User: The target is the bacterial transcriptional repressor SdpR: MARSPTTADAFAAIAEPRRREILGILAGGIGEAAERDVTWIVEELGWPQPQVSKHLGVLRKVGLVSVVRKGRRRMYSLNGEELRPVYEWVKAYERYWDHQLKRIKDRAEQMERESSLKERSSHSGRT

The starting nanobody, numbered sequentially along its chain, is: QVQLVESGGGLVQPGGSLRLSCAASRSISIFDVAGWYRQAPGKERESVASHSFFGYIKYADSVKGRFTISRDNAKNTVYLQMNSLKPEDTAVYYCTTRYFDERDKSWGQGTQVTVSS

Advisor: Every structure and outcome here is a computed prediction, with no binding measurements behind it.

User: Consider the nanobody swaps p.Ser29Arg and p.Tyr56Phe. Ser29 touches target Tyr87; Tyr56 lies against target Gly24 and Ile25 and hydrogen-bonds to Glu44. Does this step raise, lower or preserve binding?

Advisor: It lowers predicted binding, and no reliable pose emerges. Phenylalanine lacks the hydroxyl that could bond to Glu44, though the bulky arginine may also matter.

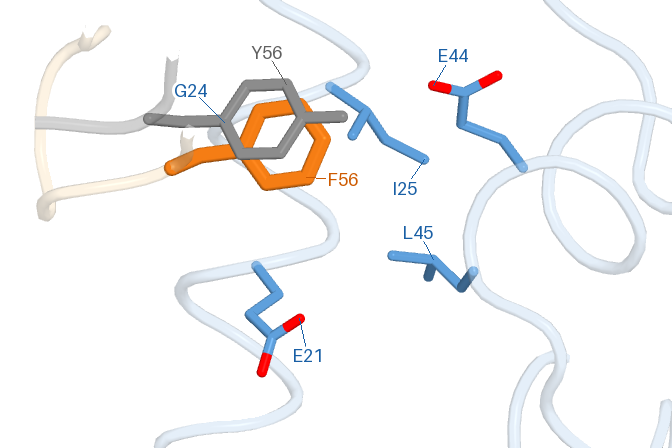
The p.Tyr56Phe swap near target Gly24, Ile25 and Glu44, with the old side chain gray, the new orange and target residues blue. Only one of the repeated predictions is pictured each time, with dashes for its possible hydrogen bonds; the text goes by what most predictions agree on, which may be fewer bonds.

User: I'm tempted to drop p.Phe31Leu, p.Ser52Arg and p.Gly55Pro. Phe31 covers target Val86, Tyr87 and Val90, Ser52 hydrogen-bonds to target Gly24's backbone, and Gly55 has no steady contact. Would I miss a better binder?

Advisor: No, predicted binding declines and the placement becomes uncertain. Arginine may not fit so near the target's backbone, and proline could strain CDR2.

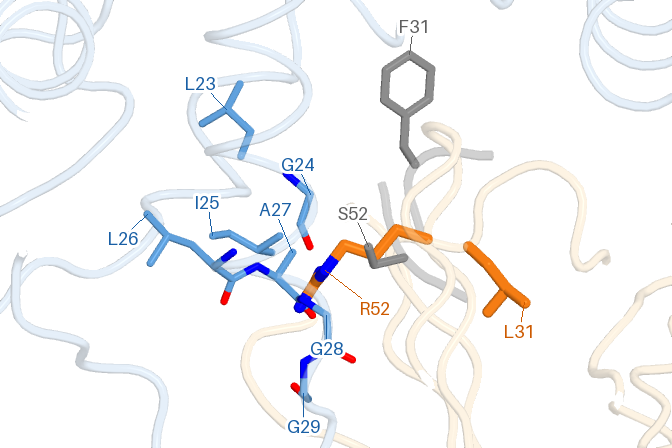
The p.Ser52Arg and p.Phe31Leu swaps, overlaid on the earlier pose, with target Leu23 through Gly29.

User: Next come p.Val33Pro, p.Lys58Arg and p.Phe100Leu. On the target, Val33 touches Ala27 and Ile30, Lys58 forms a salt bridge with Glu44, and Phe100 meets Arg84 and Tyr87. Does this variant retain less affinity than the running best?

Advisor: Yes, it is predicted to retain less, with no dependable pose. Arginine keeps the charge, so proline's rigidity or the lost ring seems more suspect.

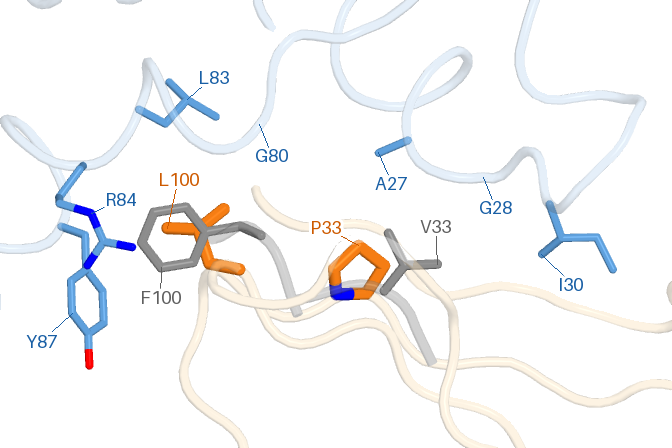
The p.Phe100Leu and p.Val33Pro swaps with target Ala27, Ile30, Arg84 and Tyr87.

User: What is the expected effect of p.Ile30Phe, p.Phe31Leu and p.Lys105Asn? The nanobody's Ile30 has no steady partner, Phe31 covers the target's Val86 patch, and Lys105 touches the target's Ile30.

Advisor: They are expected to diminish binding, and the docking is unresolved. Leucine at 31 features in a second setback, hinting that it covers this hydrophobic patch less well.

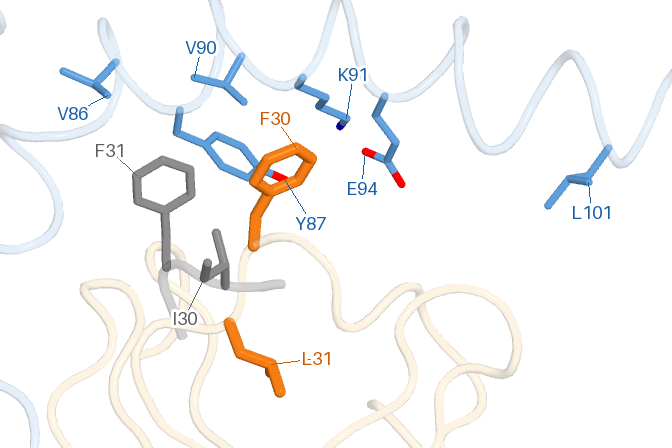
The p.Ile30Phe and p.Phe31Leu swaps beside target Val86, Tyr87 and Val90.

User: Consider p.Gly35Val, p.Phe54Leu and p.Lys58Arg. Gly35 grazes target Ile30, Phe54 rests on target Ile14 and Arg20, and Lys58 pairs with target Glu44. Does binding rise, fall or hold?

Advisor: It is predicted to fall, without a trustworthy pose. Leucine offers Arg20 no flat aromatic face, and valine may crowd a glycine-sized space.

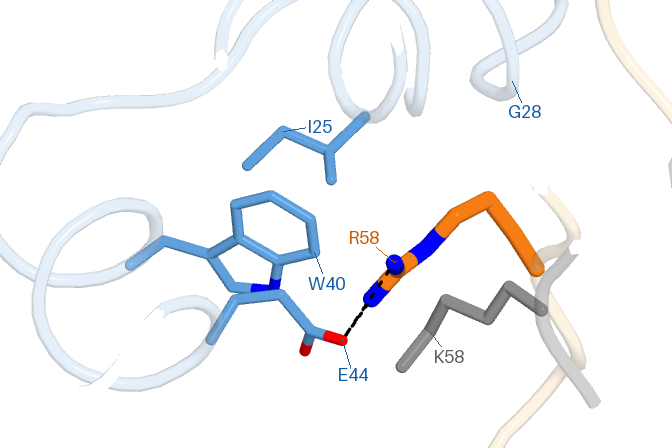
The p.Lys58Arg swap near target Ile25, Trp40 and Glu44.

User: Would skipping p.Phe31Tyr and p.Phe53Pro cost me a better binder? Phe31 sits on target Val86, Tyr87 and Val90, and Phe53 on target Ala27, Leu78 and Leu83.

Advisor: No, modelled binding declines, and no convincing complex forms. Both sites are largely hydrophobic, so an added hydroxyl or a short, rigid proline could be unwelcome.

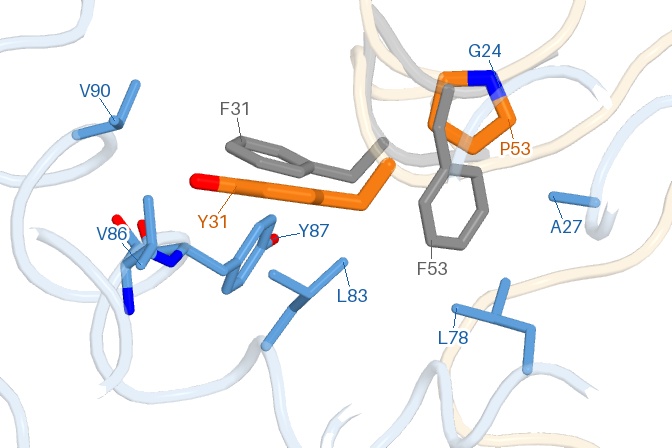
The p.Phe53Pro and p.Phe31Tyr swaps, overlaid on the earlier pose, with target Ala27, Leu83 and Tyr87.

User: Ala34 brushes target Ile30, and Lys105 leans on it. Do p.Ala34Val and p.Lys105His leave less affinity than the running best?

Advisor: No, predicted affinity is higher, and both carry forward into a new running best. His105 still meets target Ile30, while Val34 has no steady contact. The contacts don't explain the gain.

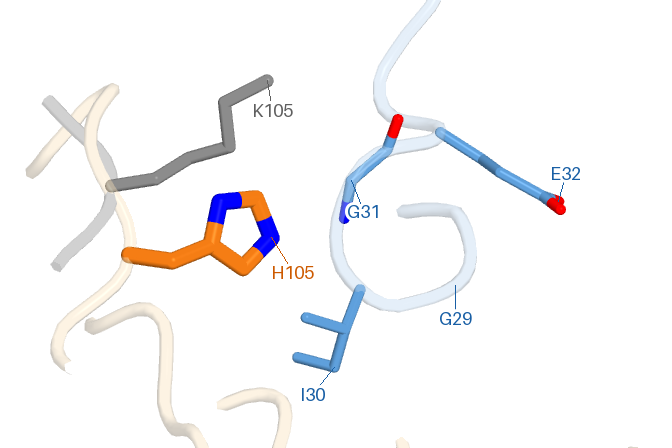
The p.Lys105His swap beside target Gly29 through Glu32.

User: What should I expect from p.Ser29Pro, p.Phe31His and p.Tyr56Ser? On the target, Ser29 touches Tyr87, Phe31 now covers Leu83, Val86 and Tyr87, and Tyr56 meets Gly24, Ile25 and Glu44.

Advisor: Expect greatly diminished binding, with no settled pose. Histidine is more polar and serine much shorter than the residues they replace, probably weakening two patches at once.

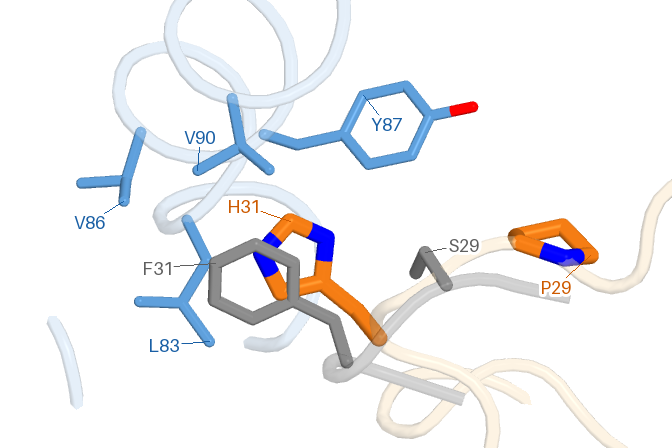
The p.Phe31His and p.Ser29Pro swaps, overlaid on the earlier pose, with target Leu83, Val86 and Tyr87.

User: Consider p.Phe31Arg, p.Ser52Thr and p.Phe54Tyr. Phe31 covers that same patch, Ser52 bonds to target Gly24's backbone, and Phe54 meets target Ile14 and Arg20. Which way does binding go?

Advisor: Sharply down in the prediction, and the pose is unreliable. Putting a charge on a hydrophobic patch is the likeliest cause, though the two subtler swaps may contribute.

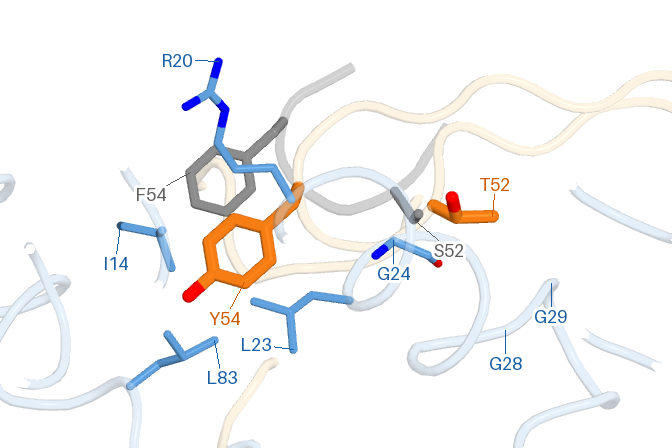
The p.Ser52Thr and p.Phe54Tyr swaps, overlaid on the earlier pose, with target Ile14, Arg20 and Gly24.

User: I'm tempted to drop p.Gly35Ala and p.Phe53Pro. Gly35 now lacks steady contacts, while Phe53 nestles among target Leu23, Gly24, Ala27, Leu78 and Leu83. Would I miss an improvement?

Advisor: No, predicted binding declines. Ala35 finds no partner, and Pro53 keeps only Ala27. The nanobody shifts: Phe54 gains target Leu23, Tyr56 packs against target Glu44, and Phe100 trades target Arg84 for Leu78. Proline probably leaves the hydrophobic hollow underfilled.

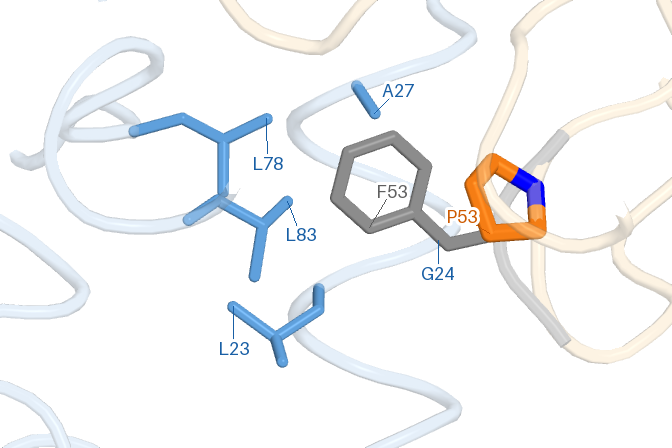
The p.Phe53Pro swap among target Leu23, Ala27, Leu78 and Leu83.

User: Now take p.Ser50Asp, p.Ser52Phe and p.Phe53Pro. Ser50 has no steady contact, Ser52 bonds to target Gly24, and Phe53 fills that hollow. Is less affinity retained?

Advisor: Yes, far less is predicted, with no credible pose. Besides proline's shortcomings, phenylalanine at 52 cannot make serine's hydrogen bond and may be too large.

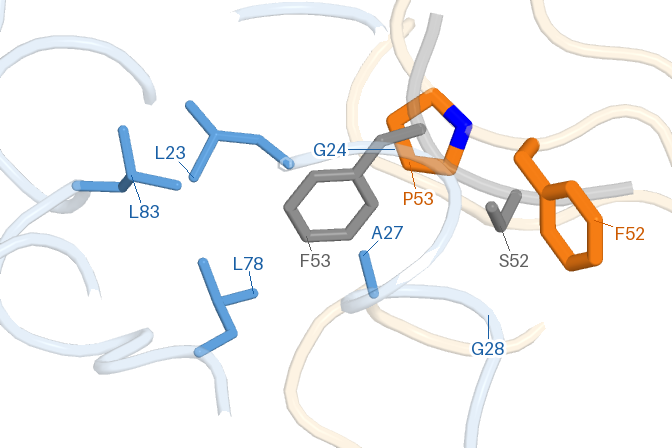
The p.Phe53Pro and p.Ser52Phe swaps with target Gly24, Ala27 and Leu83.

User: What is the expected effect of p.Phe53Leu, p.Lys58Leu and p.Tyr99Leu? Phe53 occupies the hollow, Lys58 pairs with target Glu44, and Tyr99 has no steady partner.

Advisor: They are expected to enhance binding greatly, and all three join the running best. Leu53 touches target Leu23, Ala27 and Leu83, Leu58 gives up the salt bridge and meets target Gly28, and Leu99 has no steady contact. Ser52 gains a bond to target Gly28's backbone, Val33 reaches target Gly29 and Phe54 reaches target Leu23, while Ser29 leaves target Tyr87. Leucine may fill the hollow while letting CDR2 sit more snugly, but no swap can be credited alone.

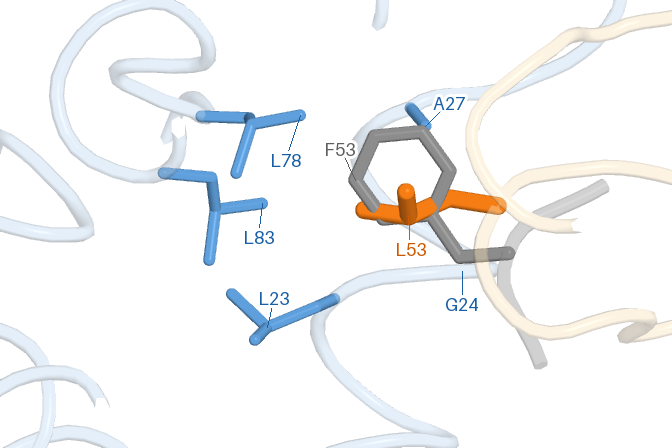
The p.Phe53Leu swap among target Leu23, Ala27, Leu78 and Leu83.

User: Consider p.Thr96Tyr, p.Arg98Ala and p.Asp101Ile. Thr96 touches target Ile30, and Arg98 hydrogen-bonds to the target backbone at Ala27 and Gly29. Asp101 forms salt bridges with target Arg84 and Lys91 and bonds to Tyr87, but lies near the like-charged Glu88. Is binding raised, lowered or preserved?

Advisor: Lowered, according to the prediction. Tyr96 still touches Ile30, Ala98 loses its contacts, and Ile101 lies against target Leu83, Arg84 and Tyr87, with a backbone bond to Arg84. The pose shifts, and Ser52 loses its bond to target Gly28. The new packing apparently cannot replace the polar anchors.

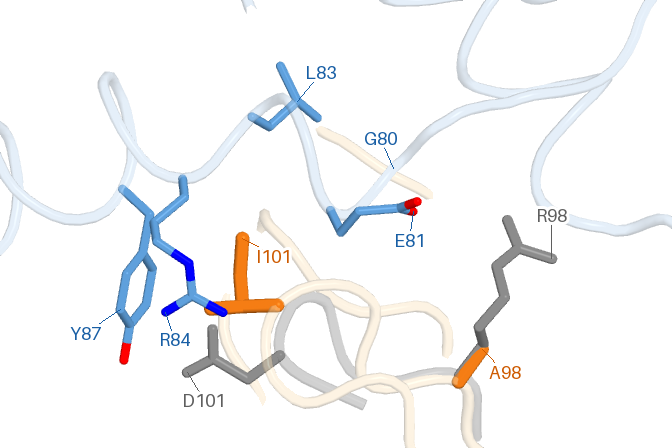
The p.Asp101Ile and p.Arg98Ala swaps near target Leu83, Arg84 and Tyr87, with the old binder overlaid on the new pose.

User: Would dropping p.Thr96Ser, p.Thr97Ser and p.Glu102Gly mean missing a better binder? Thr96 rests on target Ile30, Thr97 skims it, and Glu102 has no steady contact.

Advisor: Yes, predicted binding improves, so all three enter the running best. None of the new residues makes steady contact. Leu99 gains target Tyr87 and Tyr56 packs against target Glu44. Asp101 leaves target Tyr87 and the repelling Glu88, though Arg103 nears the like-charged target Arg84. Smaller residues may let CDR3 settle differently, an indirect effect at best.

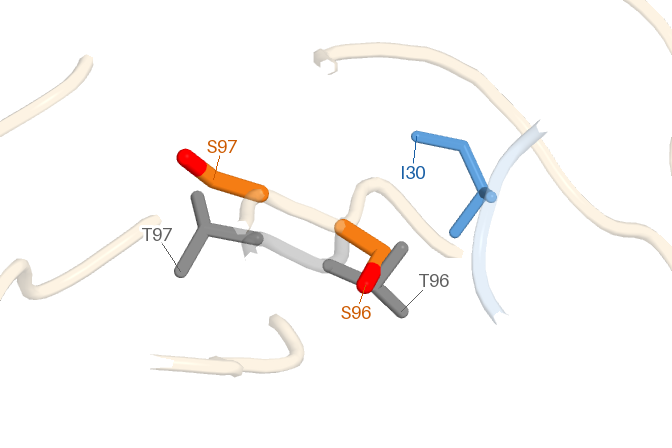
The p.Thr96Ser and p.Thr97Ser swaps beside target Ile30.

User: Next are p.Leu58Asn, p.Ser96Met and p.Phe100Met. Leu58 meets target Ile25, Gly28 and Glu44, Ser96 has no steady partner, and Phe100 covers target Gly80, Leu83, Arg84 and Tyr87. Is less affinity retained than in the running best?

Advisor: Yes, much less is predicted. Asn58 only grazes the target, Met96 touches target Ile30, and Met100 keeps just Leu83 and Tyr87. Leu53 loses target Leu83, and Tyr56 loses target Glu44. Thinner hydrophobic packing in both loops probably outweighs the added contact.

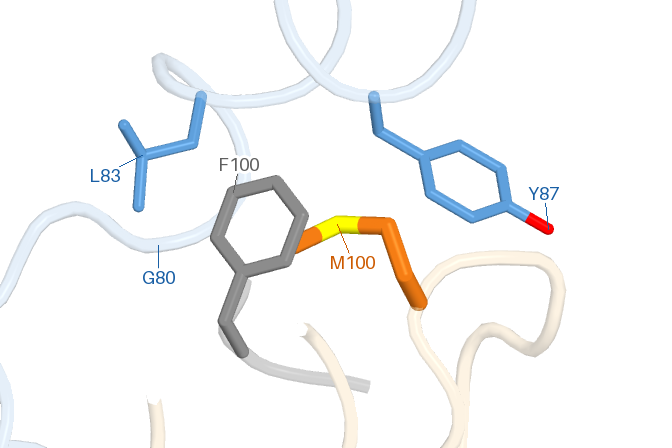
The p.Phe100Met swap near target Gly80, Leu83 and Tyr87, with the old binder overlaid on the new pose.

User: Which design comes out best overall?

Advisor: The one carrying p.Ala34Val, p.Phe53Leu, p.Lys58Leu, p.Thr96Ser, p.Thr97Ser, p.Tyr99Leu, p.Glu102Gly and p.Lys105His. It has a confidently modelled interface and is predicted to bind far better than the start: QVQLVESGGGLVQPGGSLRLSCAASRSISIFDVVGWYRQAPGKERESVASHSLFGYILYADSVKGRFTISRDNAKNTVYLQMNSLKPEDTAVYYCSSRLFDGRDHSWGQGTQVTVSS

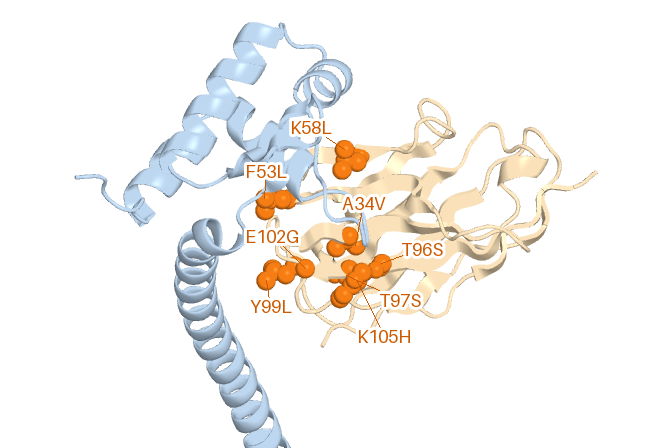
The whole final complex, with the target pale blue, the nanobody pale orange and side chains differing from the start as orange spheres.

User: What does SdpR want from a binder?

Advisor: The predictions favor hydrophobic coverage of its helices. That means the nanobody's Phe31 on target Val86, Tyr87 and Val90, Phe54 on target Ile14 and Arg20, and Phe100 on target Leu83, Arg84 and Tyr87. Leucine suits position 53, against target Leu23, Ala27 and Leu83, and position 58, against target Ile25 and Gly28.

They also favor a few polar anchors: a small Ser52 bonding to the target backbone at Gly24 and Gly28, Arg98 doing so at Ala27 and Gly29, Tyr56 bonding to target Glu44, and Asp101 pairing with target Arg84.

They disfavor replacing Phe31, enlarging Ser52, putting proline at 53, bulk at 96, or stripping those anchors. Since every step combines swaps, each single-position preference remains an inference.